# Designing a minibinder against an actinomycete DNA-binding protein

The site on this actinomycete DNA-binding protein posed a problem of charge. It was crowded with arginines and lysines, with a few acidic residues among them, and a binder had to pay for displacing water from these long, flexible side chains.

Target sequence: MQDLERITARRSELDTLAEELAKQLQEVQVEREELVIAERVLNRLAEQDRAAEEAAAAVAPAPARVAGRAVLLIGHRSENPDEAALPADYRKILAIVRAADGPVQVRGVGEELGLEVAVRGKLEPLRAKMTKLADRGWLHKRPDGRFTARP

Starting binder, 91 residues: GRTYRYRLTLTALFDANGNYIDFGTYLSEDGEDYGLSFDLTLEEARAAFGPNARSVSRTYEFDSEDDDDAAYDAKTDRIYAEFFALLAAQQ

Structure prediction before any mutation:
Amino acid sequence: MQDLERITARRSELDTLAEELAKQLQEVQVEREELVIAERVLNRLAEQDRAAEEAAAAVAPAPARVAGRAVLLIGHRSENPDEAALPADYRKILAIVRAADGPVQVRGVGEELGLEVAVRGKLEPLRAKMTKLADRGWLHKRPDGRFTARP
Amino acid sequence: GRTYRYRLTLTALFDANGNYIDFGTYLSEDGEDYGLSFDLTLEEARAAFGPNARSVSRTYEFDSEDDDDAAYDAKTDRIYAEFFALLAAQQ
């Protein structure tokens, strides 16, 4: 008698808890998806604002237009060796590498820029930019992963 | 230190003629979005360079400890070198 009543009551409690947990899980999943989208939108807006500001300041690179904004691509050094043609953040990177007493790592450049280099996600955009500078002849990437500036 | 699972996606963008126009990266740590860098999206590239602009992507997975930045940097440098070697071989 008493054991059946306990089993019945416990089953009812567990059914209620399972429903509440299922609702909570759904709410978390919706919020997680919204935050992923929001982060991507904010990062893209920040990139677009930087590109627009740099386009207003830059000597004419090979032009491209997206939704009325000039989209800047860094030019190859052989086409225009004048550093003033580079966007401002790329110029800062180049200046840091040139001022260094020898080959530098991406993490070292990040430190000079004041980035939180311990946060690997904040370092990754810098690694990509330094790679693009090397692809375009402004930096030389050594086999050991360090960078030097071209004369 | 704790070991994390990283996924690093490297993406190169090309116009319809095969000219390299941009490079971007995406990094996750234990499945969480962690870092993103592009000057252009594929949609923006198609708007600027035509609907036949295309991308080449590779995703690389590796483990790295949170207290060994030198090992992390070495692994990512190797991944970048491998990706660009792959692009050169496809040209």

All structures and binding outcomes here were computed, and none was measured. Each candidate added two substitutions to the best design so far, the incumbent, so neither substitution could take sole credit or blame. Every candidate also sat somewhat differently on the target. Residues belong to the binder unless labelled as the target's.

## Helix 2 and the arginine patch

The first candidate, E65N+Y80L, was predicted to associate far less readily than the starting design. N65, on strand 4, kept the backbone hydrogen bond to target R120. Y80, on helix 2, had hydrogen-bonded to target E124 and lain against target R127 and T131, whereas leucine only grazed target T131 and K141. Losing the broad ring was the likelier cause.

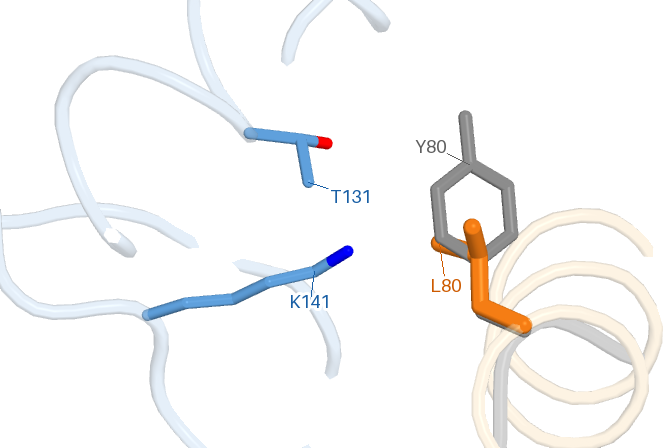
Y80L near target T131 and K141, with the old binder overlaid on the new pose, the old side chain gray, the new one orange and target residues blue. These views use one predicted model apiece and draw its polar contacts as dashes; only those that persist from model to model count as bonds in the text.

Against the incumbent, I21N+Y72V lost on predicted affinity. Position 21, on strand 2, made only glancing contacts before and after. V72, on helix 2, still touched target R120, but a valine presumably covered less of the arginine than a ring had. Y20 also lost its hydrogen bond to target D135.

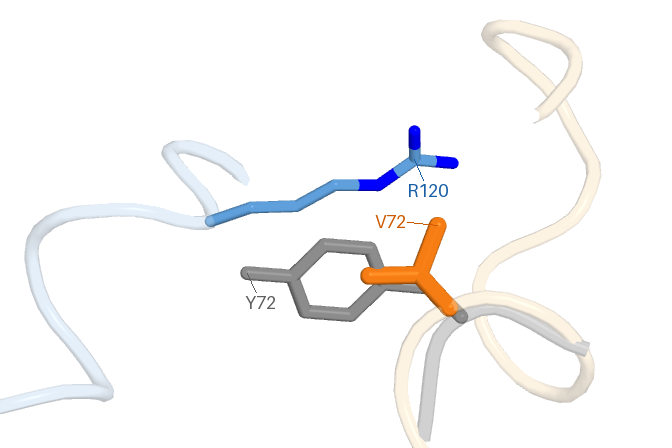
Y72V beside target R120, with the old binder overlaid.

With E65K+D73E in place, the modelled binder held the target far more loosely. K65 lost the backbone hydrogen bond to target R120 and brought positive charge toward a basic patch. D73, on helix 2, had formed salt bridges with target R107 and R127, but the longer glutamate kept only the latter. Preserving charge had not preserved geometry.

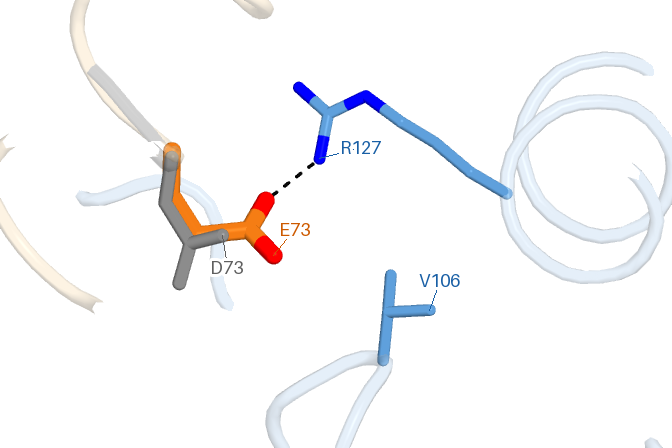
D73E with target V106 and R127, with the old binder overlaid.

L8M+D69I was expected to associate less readily than the incumbent. On strand 1, methionine met target E124 as leucine had. I69, on helix 2, still rested against target R107 but could not replace the aspartate's salt bridges to target R107 and R120, which probably explained the decline.

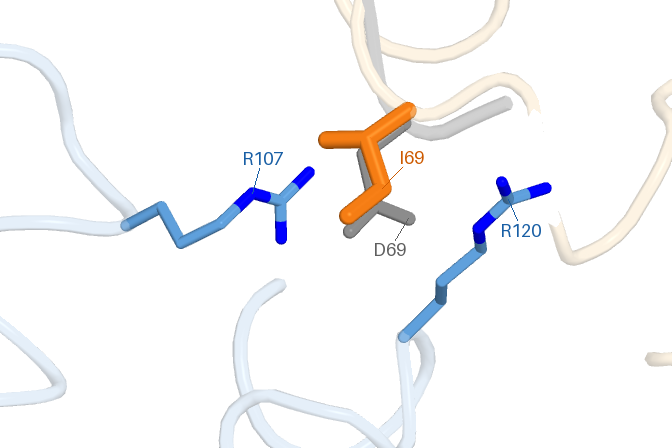
D69I with target R107 and R120, with the old binder overlaid.

Y6F+D69E lost heavily on computed affinity. F6, on strand 1, stayed against target R120 but lacked the hydroxyl that had hydrogen-bonded to it. E69 paired with target R107 alone. Both substitutions thus took polar partners from target R120, suggesting that this arginine needed more than nonpolar cover.

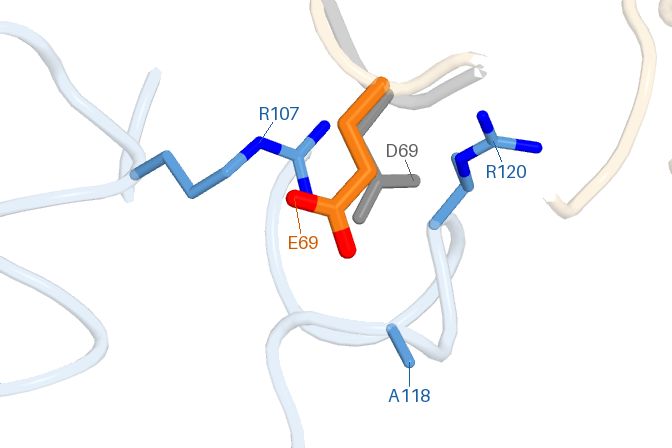
D69E with target R107, A118 and R120, with the old binder overlaid.

## The sheet and the rim

Once D33N+A81D was introduced, the binder was predicted to grip the target more tightly, and this candidate became the incumbent. Neither position had made a steady contact before. N33, on strand 3, now lay against target Q29, while D81, on helix 2, formed a salt bridge with target K141. These additions apparently outweighed the loss of L8's contact with target E124 and Y20's hydrogen bond to target D135.

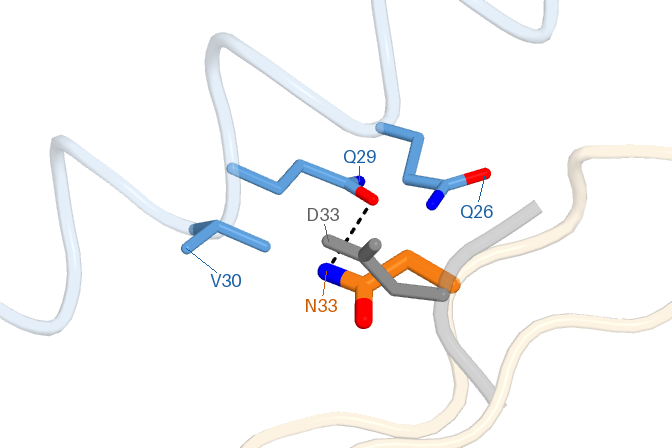
D33N with target Q26, Q29 and V30, with the old binder overlaid.

G31E+L40D associated less readily than the new incumbent in the model. These loop positions had brushed target Q26 and V71, respectively, and neither acid found a steady partner. Y34 also slipped off target V119. A carboxylate may have been a poor match for the nonpolar surface near position 40.

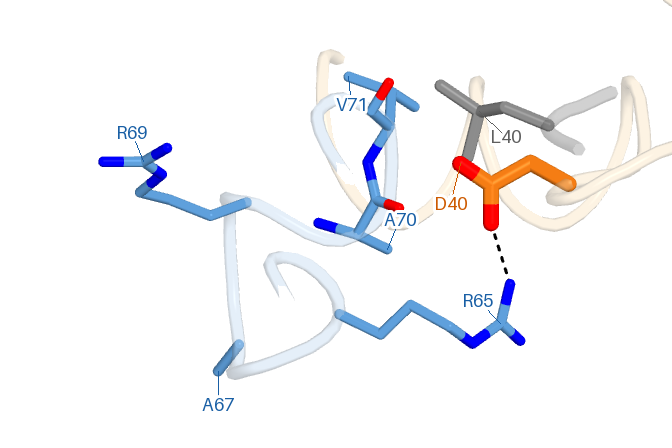
L40D with target R65, A67, R69, A70 and V71.

L8T+S28T roughly tied on predicted affinity and was not kept. T8 gave up a faint contact with target E124, and position 28, on strand 2, had no steady contact either way. Elsewhere, Y34 gained a hydrogen bond to the backbone of target R120 while T76 lost one to target R127, so gains and losses may have cancelled.

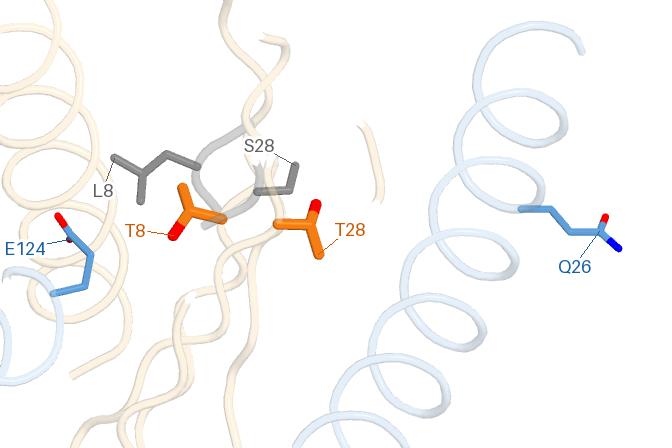
L8T and S28T with target Q26 and E124.

Carrying T59E+S64A, the binder was expected to bind about as before, and the incumbent stayed. Both positions lay on strand 4. E59 engaged the target no more than threonine had, and alanine, like serine, only skimmed target R120.

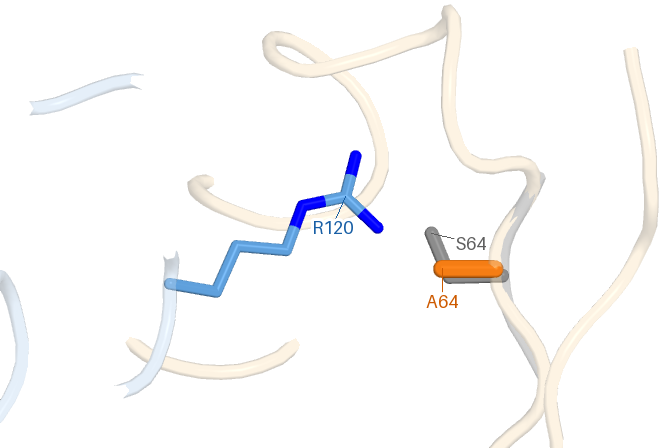
S64A near target R120, with the old binder overlaid.

Y26F+S64N was modelled as associating about as readily as the incumbent and was set aside. F26, on strand 2, lost the tyrosine's contact with target V30, and N64 remained marginal to target R120. Y80's hydrogen bond to target E124 also disappeared, hinting that this bond was dispensable.

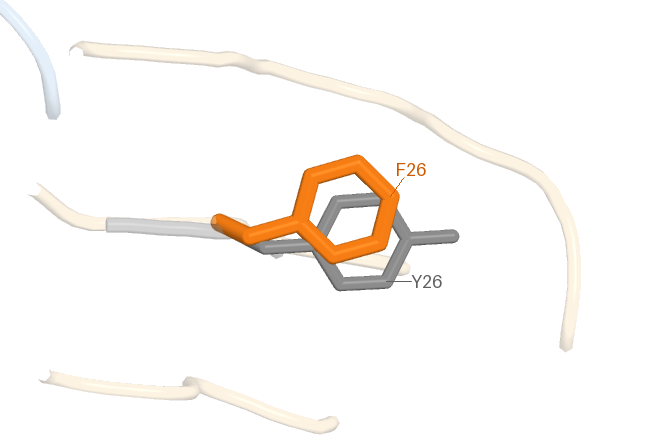
Y26F with the old binder overlaid and no target residue near enough to draw.

## The face around target K132

G31E+Y80R fell far behind the incumbent on predicted affinity. E31 again found no partner. R80 formed a salt bridge with target D135 but gave up the tyrosine's contacts with target E124, R127 and T131. D73 also parted from target R107, and T76 from target R127. The new ion pair seemed poor compensation for a disturbed helix 2 interface.

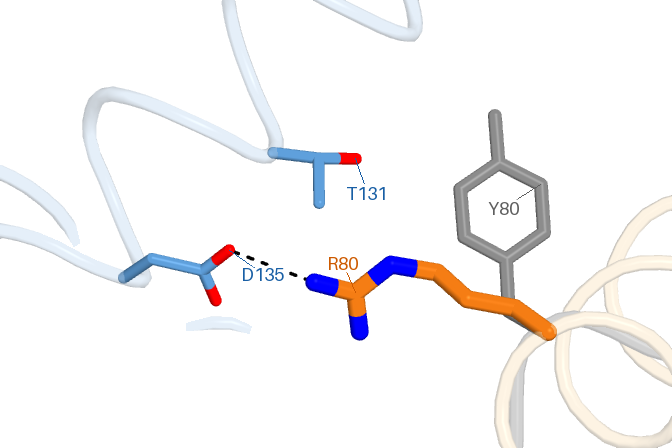
Y80R with target T131 and D135, with the old binder overlaid.

With F23M+D81R, the computed binding was looser. F23, on strand 2, had nestled against target A128 and K132, whereas methionine offered only a backbone hydrogen bond to the lysine. R81 replaced the salt bridge to target K141 with a glancing approach between like charges. Either loss could have been responsible.

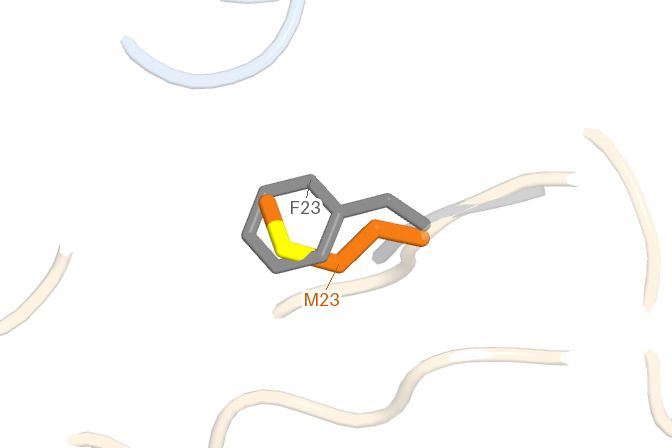
F23M with the old binder overlaid and no target residue within drawing range.

G31D+A47Q was predicted to associate about as readily as the incumbent, which was retained. D31 lost the glycine's light touch on target Q26, and Q47, on helix 1, just reached target A67. An acid at position 31 was therefore tolerable here, which cast suspicion on G31E's earlier partners without clearing glutamate itself.

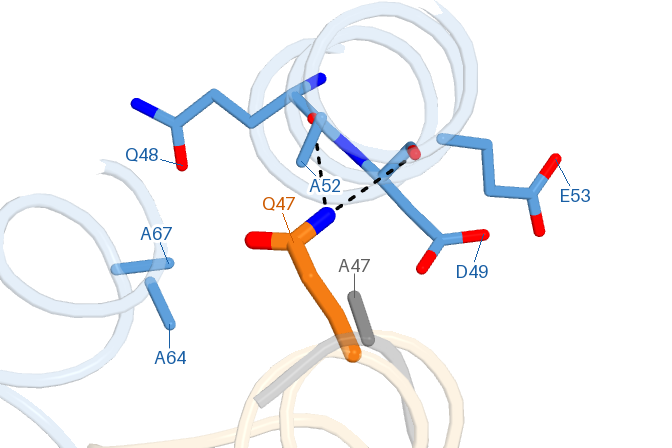
A47Q with target Q48, D49, A52, E53, A64 and A67, with the old binder overlaid.

D39Y+Y80Q lost by a wide margin on modelled affinity. The loop residue D39 had formed a salt bridge with target K132 and hydrogen bonds with target Y90 and, through its backbone, target R69. Tyrosine kept none of these. Q80 made only weak contact with target R127, T131 and D135. Every replacement of Y80 had now accompanied a large predicted loss, suggesting a need for its ring, although none was tested alone.

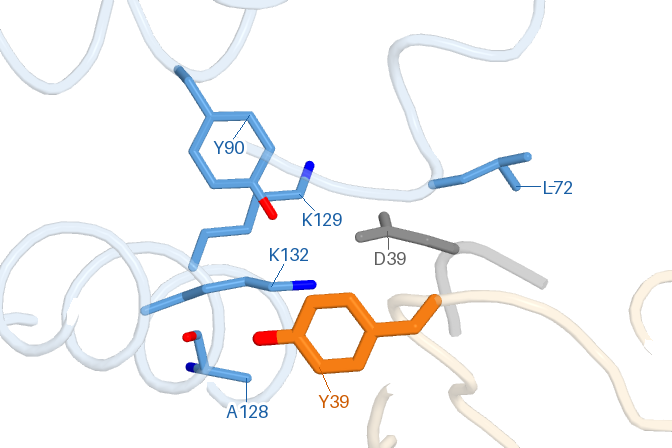
D39Y with target L72, Y90, A128, K129 and K132, with the old binder overlaid.

Once F38E+T76R was introduced, the binder was expected to hold the target more tightly, and it became the incumbent. F38 had made no steady contact from its loop, but glutamate formed a salt bridge with target K129 and a backbone hydrogen bond to target K132. On helix 2, R76 traded the threonine's hydrogen bond to target R127 for a salt bridge with target E124. These pairings apparently outweighed the like charges now close together, E38 near target D89 and R76 against target R127.

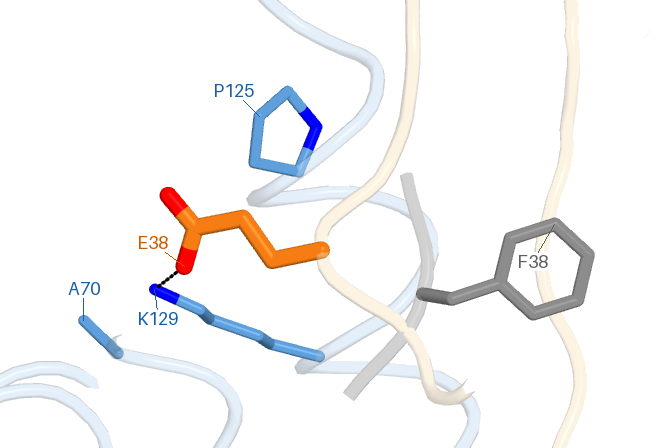
F38E with target A70, P125 and K129, with the old binder overlaid.

L27P+A88I was predicted to associate far less readily than that incumbent. Position 88, on helix 2, had no steady contact before or after. P27 still touched target E124 and added target G121, but T25 lost its hydrogen bond to target E124 and Y34 lost its hold on target R120. Proline lacks a backbone amide hydrogen and may have distorted strand 2.

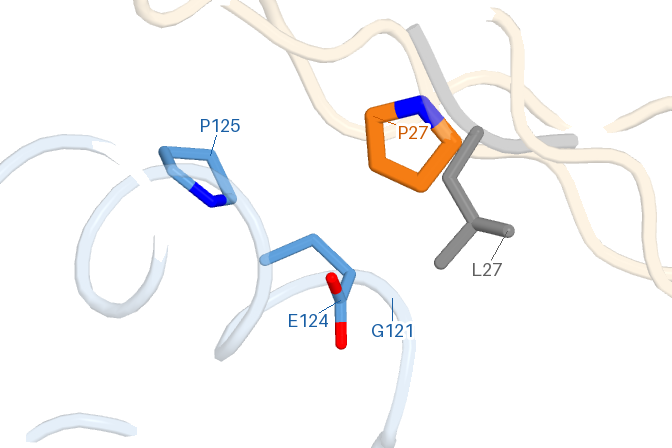
L27P with target G121, E124 and P125, with the old binder overlaid.

## The whole interface

The best design carried D33N+A81D and F38E+T76R. Its predicted binding was far better than that of the starting design, and its interface was modelled with confidence.

Final binder: GRTYRYRLTLTALFDANGNYIDFGTYLSEDGENYGLSEDLTLEEARAAFGPNARSVSRTYEFDSEDDDDAAYDAKRDRIYDEFFALLAAQQ

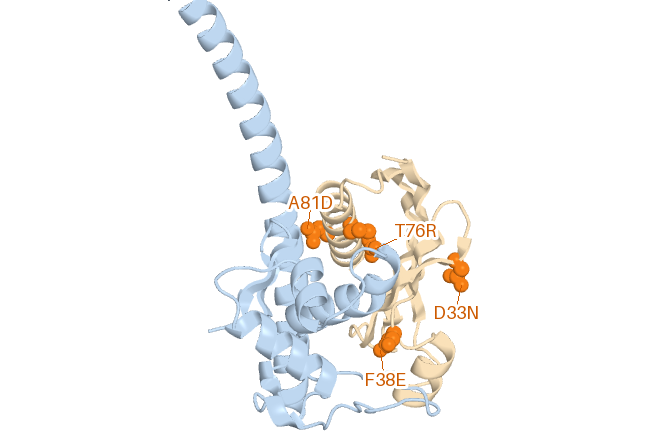
The final complex, with the target pale blue, the binder pale orange and the side chains that differ from the start as orange spheres.

The predictions favored acids placed to meet the target's basic residues. Short aspartates suited positions 69 and 73, where D69 spanned target R107 and R120 and D73 spanned target R107 and R127. D22 paired with target K132, E38 with target K129 and D81 with target K141, while R76 answered the acidic target E124.

They also favored aromatic rings over the flanks of those long side chains: Y34 and Y72 at target R120, F23 at target A128 and K132, and Y80 at target R127 and T131. Y6 supplied a hydroxyl to target R120, and L40 covered the nonpolar target V66, V71 and L73.

The designs predicted to bind less well argued against replacing those rings, lengthening the bridging aspartates, removing the acid at position 39, putting positive charge at positions 65 or 81, placing an acid at position 40, and introducing proline into strand 2.